Substitutions in a minibinder designed against a Pseudoalteromonas protein

The target was an integron-associated effector binding protein domain-containing protein from Pseudoalteromonas, possibly a single domain of it.

Target sequence: MVIYRGFNALIDSTTLENPFIKTPREPLHTKFEVHSFADEWFEENLGIKARSQCIFCTPDLHEAHKYSIGFQNGCVAEIHPIGDYHIIFSENVIDFNNHSPEFDNSPETIKAWLSTQNYQIISDINDIPDGFKGELMMYCISYSVKVLRTNA

Starting binder sequence: MLRNYDPDSDEDVRAFNEEVVRQGEDNPELLAALNRATEDFFRERGLDYEAIQRDPKYDQDSEDLMDLFRYILINKREEFFELLAQQ

This is the structural model for those sequences.
């Protein structure tokens, strides 16, 4: 199983740290309530602040490329976690943020929705279902990088 | 015949994104327009485009991806529809 991640700039290192372990991600345009309550639900139910402390990636190269293609210096890379890791995903959710505008300001609505999506947590990349193309939320300290394609 | 993508529809914005990415791989003029639109998007929001390329919080973050393509549908619609129609 291969995992991909799109980058806005060229990567000249073979190893990167997960920056969100020490400095949790803050939402840019997602409503704070949606981000915060989803993060809370993931921590309460799966043990990880998936929205704020994971890096986002995908087992589908084309999906990863969508995030890099707009940047002249962007690239797509194969990545692999180093050391202990966990991956959270749902076979029913391609990208959590696609649903963010659909939630009103009712935090109970987002937690109820999350509880029906069958989110899973795994510790072995080979347990990702064959043909899954959606968002992976990977908790790791660092990961290896092999650049496959650059936009420049 | 182009689909009339609605910028207020996340489905339409995602479908537009798919079509632009699909054609951009083999269409240098469309890719160049996309690169300019990406730069304009960040600058119009008052952000330092060069810093955004180096800041890992923007890497593979769908918040910006959806907003970028919505911005294009609103602010660059004619340009992109002409480029897509040439196919």
């Amino acid at each position: 199983m291969v995992i991909y991640r799109g980058f806005n700039a060229l990567i000249d290192s073979t190893t990167l740290e997960n920056p969100f372990i020490k400095t949790p991600r803050e939402p840019l345009h997602t409503k704070f309530e949606v981000h915060s309550f989803a993060d809370e639900w993931f921590e309460e139910n799966l043990g990880i602040k998936a929205r704020s402390q994971c890096i986002f990636c995908t087992p589908d190269l084309h999906e990863a490329h969508k995030y890099s293609i707009g940047f002249q210096n962007g690239c797509v890379a194969e990545i692999h976690p180093i050391g202990d890791y966990h991956i959270i995903f749902s076979e029913n959710v391609i990208d959590f943020n696609n649903h963010s505008p659909e939630f009103d300001n009712s935090p109970e609505t987002i937690k109820a929705w999350l509880s029906t999506q069958n989110y899973q947590i795994i510790s072995d990349i080979n347990d990702i279902p064959d043909g899954f193309k959606g968002e992976l939320m990977m908790y790791c300290i660092s990961y290896s990088v092999k650049v496959l394609r650059t936009n420049a | 015949m182009l689909r009339n993508y609605d910028p207020d529809s996340d489905e339409d914005v995602r479908a537009f994104n798919e079509e632009v990415v699909r054609q951009g791989e083999d269409n240098p003029e469309l890719l160049a327009a996309l690169n300019r639109a990406t730069e304009d998007f960040f600058r119009e929001r008052g952000l330092d485009y060069e810093a955004i390329q180096r800041d890992p919080k923007y890497d593979q973050d769908s918040e910006d991806l959806m907003d970028l393509f919505r911005y294009i549908l609103i602010n660059k619609r004619e340009e992109f529809f002409e480029l897509l129609a040439q196919q």

All structures were modelled, and every statement about binding rests on a computed assessment of the interface rather than a measurement.

Substituting the binder's Asp61 to Thr was predicted to strengthen binding. In this loop position, Asp had only grazed target Leu28, Tyr67 and Asn97, whereas Thr rested against target Phe56. A small, uncharged side chain with a methyl group probably suited that aromatic ring better than a carboxylate. The mutant became the parent sequence, the design on which further substitutions were made.

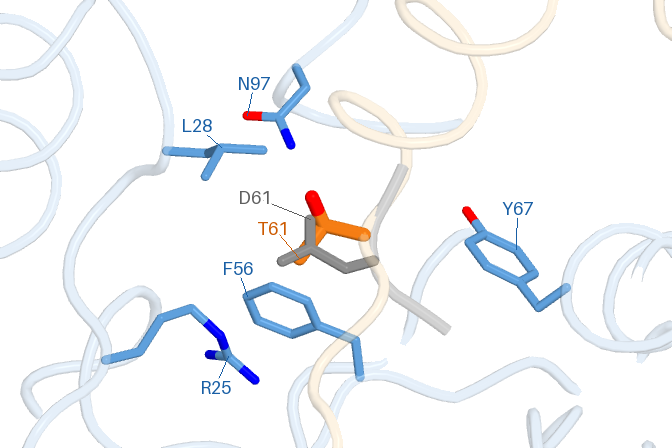
Asp61 to Thr near target Leu28, Phe56, Tyr67 and Asn97, with the old side chain gray, the new one orange and target residues blue. Only one of the repeated predictions is pictured each time, with dashes for its possible hydrogen bonds; the discussion ignores those that don't recur across predictions.

A mutant combining Asn35 to Ser, Phe42 to Asn, Tyr49 to Phe and Asp59 to Gln ranked far lower. In the binder's second helix, positions 35 and 42 lost their packing against target Gln72 and Phe71, respectively, although Phe49 still met Phe71. Gln59 replaced a salt bridge to target Arg25 with hydrogen bonds to Arg5 and Arg25. Lost packing and charge pairing may both have contributed, and the parent sequence was retained.

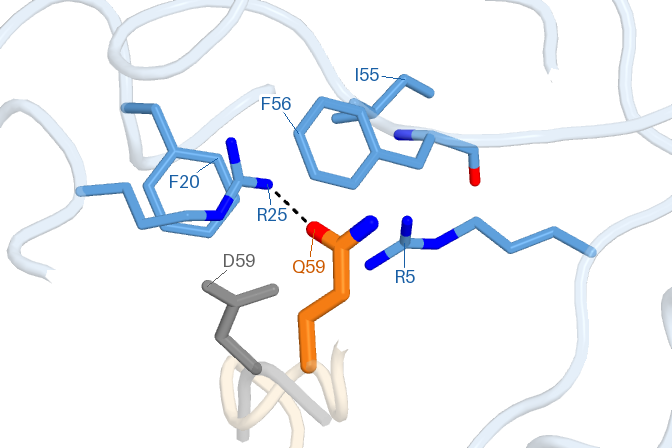
Asp59 to Gln beside target Arg5, Phe20, Arg25 and Phe56.

With Asp55 to Ala, predicted affinity was much lower, and the substitution was dropped. This binder loop residue had hydrogen-bonded through its backbone to target Asn8, while Ala made no lasting contact. Since Ala has the same backbone atoms, the Asp side chain may have helped hold the loop in shape.

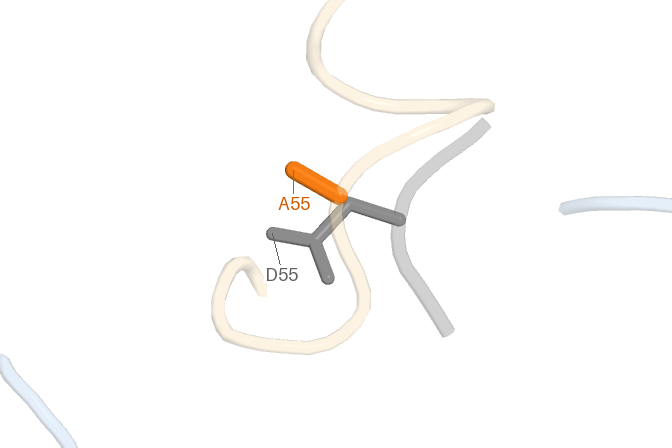
Asp55 to Ala, with the old binder overlaid on the new pose and no target residue near enough to draw.

Ile52 to Leu, in the binder's third helix, underperformed in silico and was not kept. Leu preserved the backbone hydrogen bond to target Asn8 but no longer packed against it, and binder Thr61 lost contact with target Phe56. The isomers branch at different carbons, so shape probably mattered here.

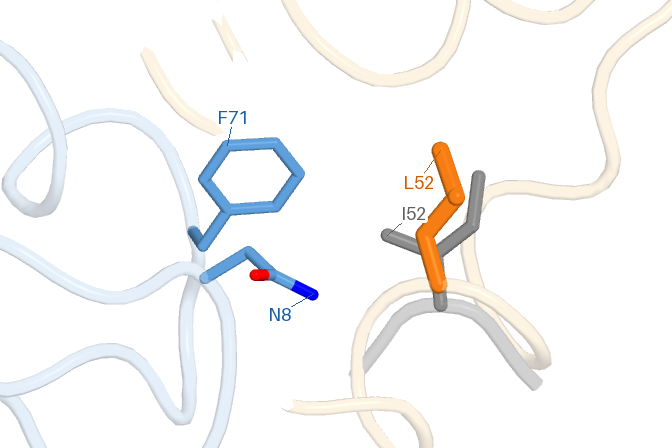
Ile52 to Leu beside target Asn8 and Phe71.

Together, Asp10 to Arg, Glu18 to Lys, Thr38 to Leu and Tyr49 to Asp were predicted to weaken binding. The binder shifted, and Arg10 engaged target Asn97 and the stretch from Ser100 to Phe103. However, Lys18 gave up a hydrogen bond to target His62 and a salt bridge to Lys66, whose charge it now shared. Leu38 could not hydrogen-bond to the target's Gly70 backbone, and Asp49 scarcely reached Phe71. These losses apparently outweighed the gains, and the parent sequence stood.

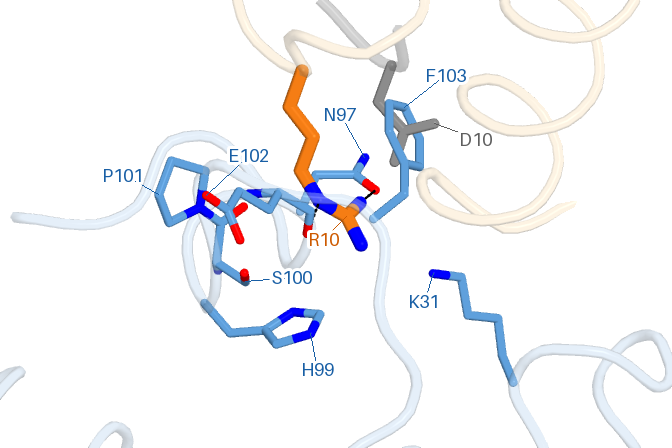
Asp10 to Arg near target Asn97, Ser100, Pro101, Glu102 and Phe103.

Thr61 to Gln ranked much lower and was discarded. Gln left target Phe56 and only brushed Tyr67, the pose shifted, and binder Gln53 lost its hydrogen bonds to the target backbone at Gln72 and Asn73. Like the original Asp, this longer polar side chain seemed unable to reproduce the compact fit of Thr.

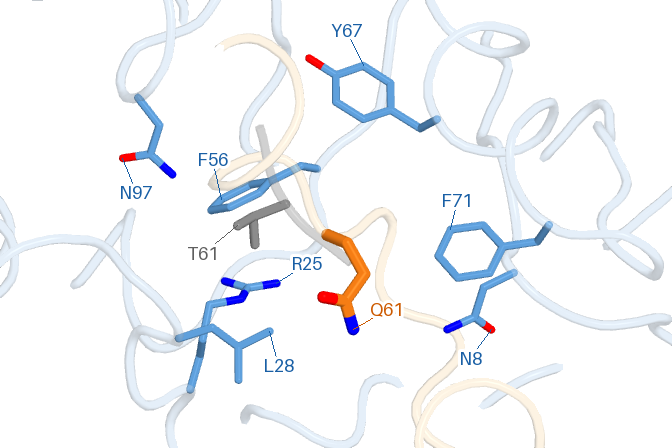
Thr61 to Gln among target Phe56, Tyr67, Phe71 and Asn97.

For Pro56 to Leu, predicted affinity was higher. Pro had touched target Ala9, Ile11 and Leu16, and Leu touched the latter two, so the contacts alone did not explain the gain. A larger aliphatic side chain may have fitted this nonpolar patch better, or removing Pro may have relaxed the binder loop. Binder Arg14 also formed a salt bridge to target Asp95. Leu56 entered the parent sequence.

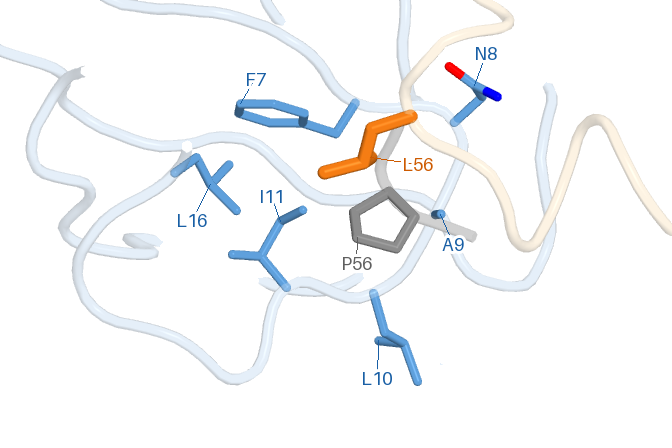
Pro56 to Leu beside target Ala9, Ile11 and Leu16.

The mutant carrying Asp26 to Glu, Asn35 to Gln and Phe42 to Leu outperformed the parent sequence in silico and replaced it. Position 26 stayed clear of the target. Gln35 kept a hydrogen bond to the target's Ile69 backbone and traded one to Gly70 for packing, while Leu42 kept target Phe71 but lost Leu28. Binder Tyr49 gained hydrogen bonds to the backbone of target Gly70 and Gln72, a possible source of the improvement, though no single substitution could be credited.

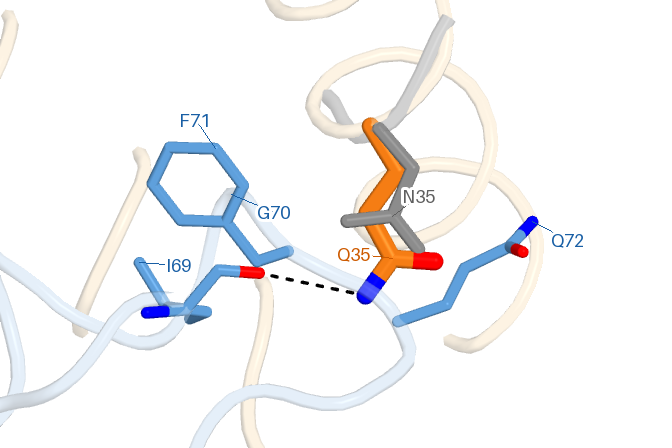
Asn35 to Gln along target Ile69, Gly70, Phe71 and Gln72.

Combining Thr38 to Met, Tyr58 to Arg, Glu63 to Leu and Asp67 to Gln was predicted to weaken binding greatly, and none was adopted. Met38 still lay against target Gly70 and Phe71, and position 67 remained peripheral. Arg58 lost the packing Tyr had made on target Asn8. Leu63, in the binder's fourth helix, reached target Phe71 but forfeited a salt bridge to Arg51, plausibly a poor exchange.

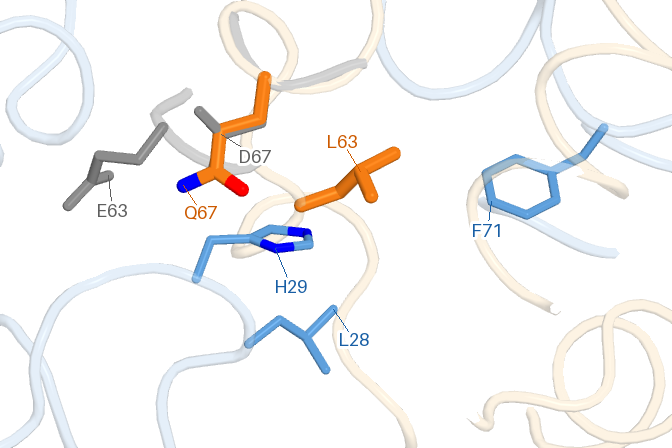
Glu63 to Leu and Asp67 to Gln near target Leu28, His29 and Phe71, with the old binder overlaid on the new pose.

Arg14 to Asn, Val21 to Ile, Asp59 to Arg and Gln60 to His together gave a much lower predicted affinity. Ile21 kept its contacts with target Lys66 and Ile69, and His60 settled against target Tyr67. However, the salt bridges from position 14 to target Asp95 and from position 59 to target Arg25 both disappeared. Arg59 also brought positive charge toward the target's arginines, which was probably unfavorable. The parent sequence was unchanged.

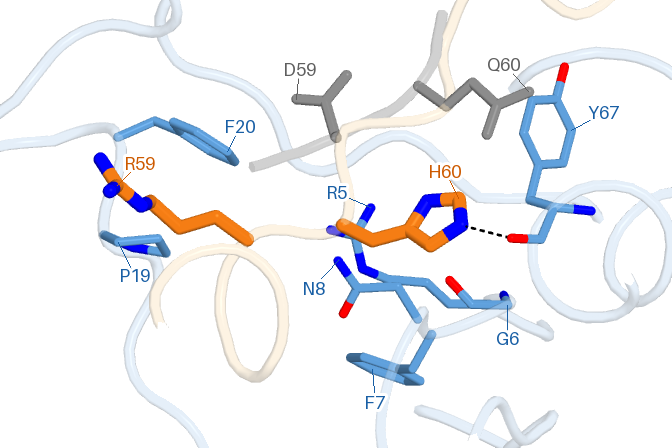
Asp59 to Arg and Gln60 to His near target Arg5, Phe20 and Tyr67, with the old binder overlaid on the new pose.

A mutant with Arg14 to Gln, Glu18 to Lys, Thr61 to Glu and Glu63 to Asp underperformed by a wide margin in silico and was set aside. The binder's first helix lost its salt bridges to target Asp95 and Lys66. Glu61 exchanged packing on target Phe56 for a hydrogen bond to Asn97, and the shorter Asp63 paired with target Lys31 instead of Arg51. The new polar contacts apparently did not compensate.

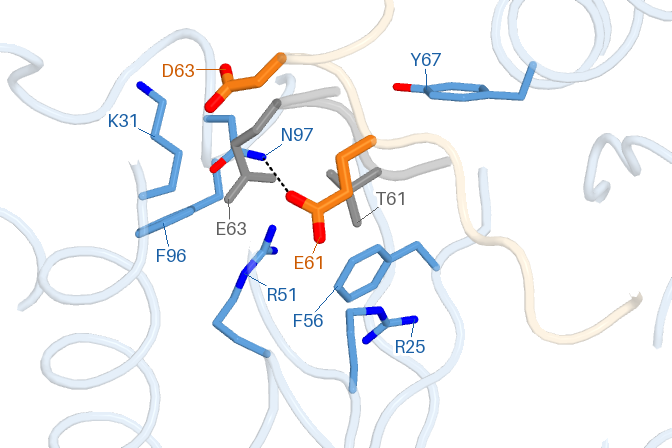
Glu63 to Asp and Thr61 to Glu among target Lys31, Arg51, Phe56 and Asn97.

Introducing Glu19 to Leu, Lys57 to Arg, Gln60 to Met and Met66 to Ala was predicted to strengthen binding, and all four joined the parent sequence. Position 19 remained off the interface, while positions 57 and 66 still touched target Pro19 and Asn97, respectively. Met60 packed against target Phe71, which Gln had only skimmed, and binder Arg22 gained contact with target His62. The pairing of Met with an aromatic ring was a plausible contributor, but it was not tested alone.

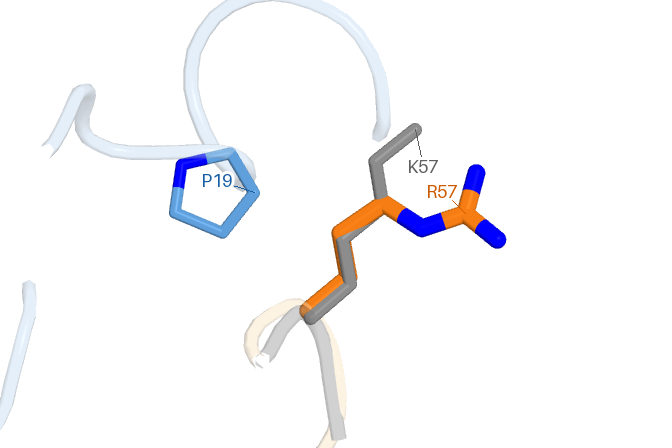
Lys57 to Arg beside target Pro19.

The set Glu25 to Gln, Gln53 to Arg, Arg57 to Met and Glu63 to Gln ranked lower and was not carried forward. Met57 extended its contacts to target Phe20 and Thr23, but Gln25 drew back from target His65. Arg53 kept a hydrogen bond to the target backbone at Gln72 while losing the one at Asn73. Neutral Gln63 lacked the salt bridge to target Arg51, again suggesting a role for that charge pair.

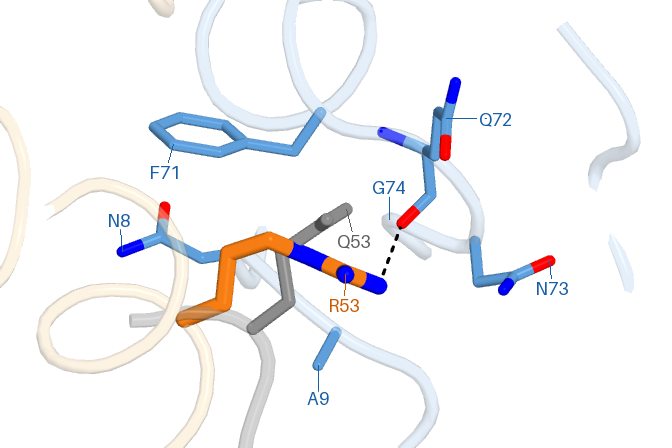
Gln53 to Arg near target Phe71, Gln72 and Asn73.

Tyr49 to Asp, now made alone, sharply lowered predicted affinity and was rejected. From the binder's third helix, Tyr had packed on target Phe71 and hydrogen-bonded to the backbone of Gly70 and Gln72. Asp made no stable contact, probably being too short to reach that backbone and too polar for the ring.

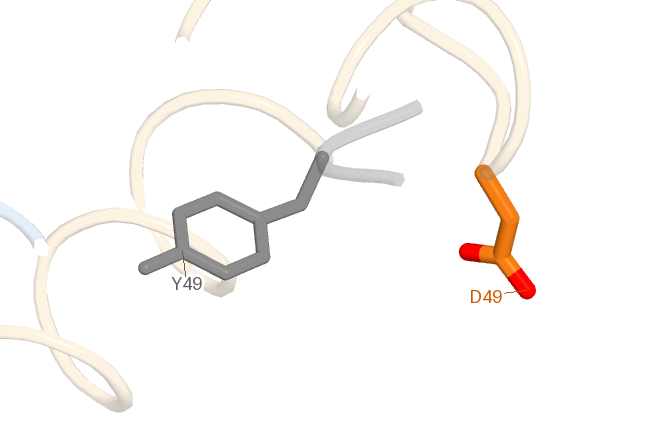
Tyr49 to Asp, with the old binder overlaid on the new pose and no target residue within drawing range.

Arg45 to Phe ranked about level with the parent sequence, which was kept. Phe, in the binder's second helix, lay against target Leu28 and His29, whereas Arg had only grazed Leu28. Extra packing at this spot seemed to add little.

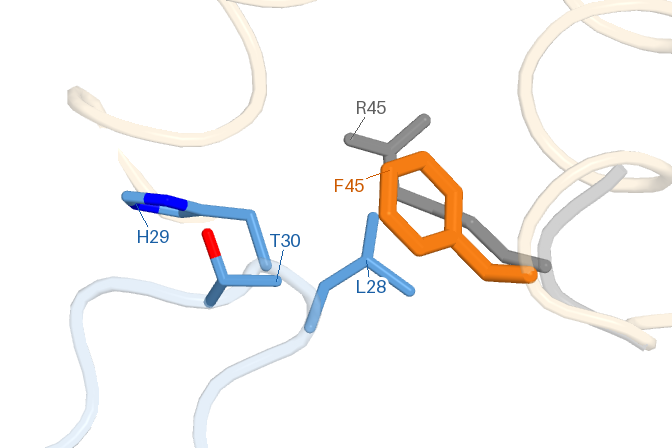
Arg45 to Phe beside target Leu28, His29 and Thr30.

After Arg57 to Asn, predicted affinity was essentially unchanged, so Arg stayed. Both side chains rested on target Pro19, suggesting that this binder loop position needed neither length nor positive charge.

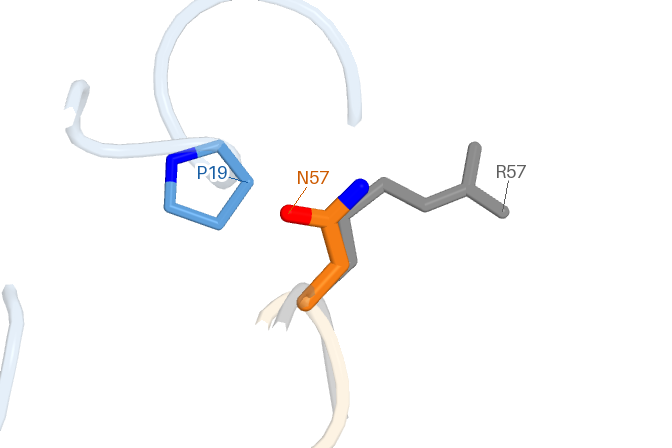
Arg57 to Asn beside target Pro19.

Asp10 to His, Gly24 to Thr and Leu65 to Met together performed much like the parent sequence in silico and were not adopted. His10 formed hydrogen bonds to target Asn97, Ser100 and Glu102, where Asp had made only glancing contacts. Thr24, like Gly, hardly touched target Ile69, and Met65 kept target Tyr67 but lost Lys66. The gains may have been minor or offset by the losses.

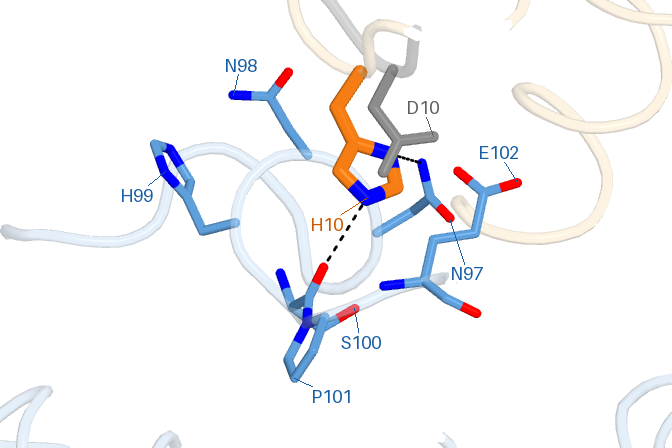
Asp10 to His near target Asn97, Asn98, Ser100 and Glu102.

The best design overall carried Leu19, Glu26, Gln35, Leu42, Leu56, Arg57, Met60, Thr61 and Ala66. It ranked far higher than the starting binder, and its interface was modelled with confidence.

Final binder sequence: MLRNYDPDSDEDVRAFNELVVRQGEENPELLAALQRATEDFLRERGLDYEAIQRDLRYDMTSEDLADLFRYILINKREEFFELLAQQ

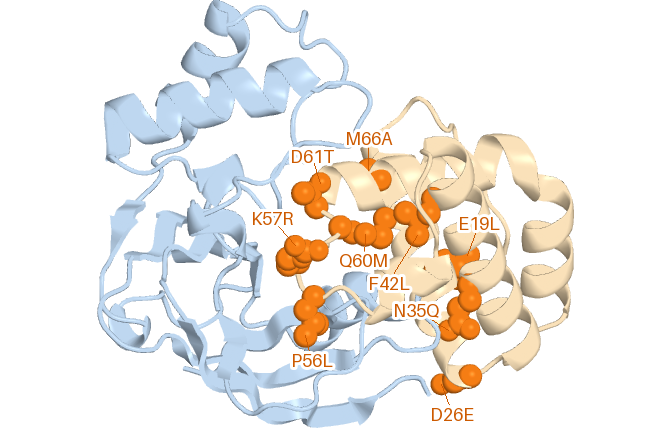
The final complex, with the target pale blue, the binder pale orange and side chains that differ from the start as orange spheres.

Overall, the predictions favored a binder that surrounded target Phe71, here with Thr38, Leu42, Tyr49, Ile52, Gln53 and Met60, and hydrogen-bonded to the neighboring target backbone through Gln35, Tyr49 and Gln53. Single substitutions gave the clearest preferences: Tyr over Asp at binder position 49, Ile over Leu at 52 and Asp over Ala at 55 near target Asn8, Leu over Pro at 56 against target Ile11 and Leu16, and compact Thr at 61 against target Phe56. Combined mutants suggested, less firmly, keeping the charge pairs of binder Arg14 with target Asp95, Glu18 with Lys66, Asp59 with Arg5 and Arg25, and Glu63 with Arg51. The predictions disfavored mutants that neutralized or reversed those charges, put short polar residues against Phe71, or placed a longer polar side chain at 61. Binder positions 45 and 57 tolerated change, and added contacts from position 10 brought no evident benefit.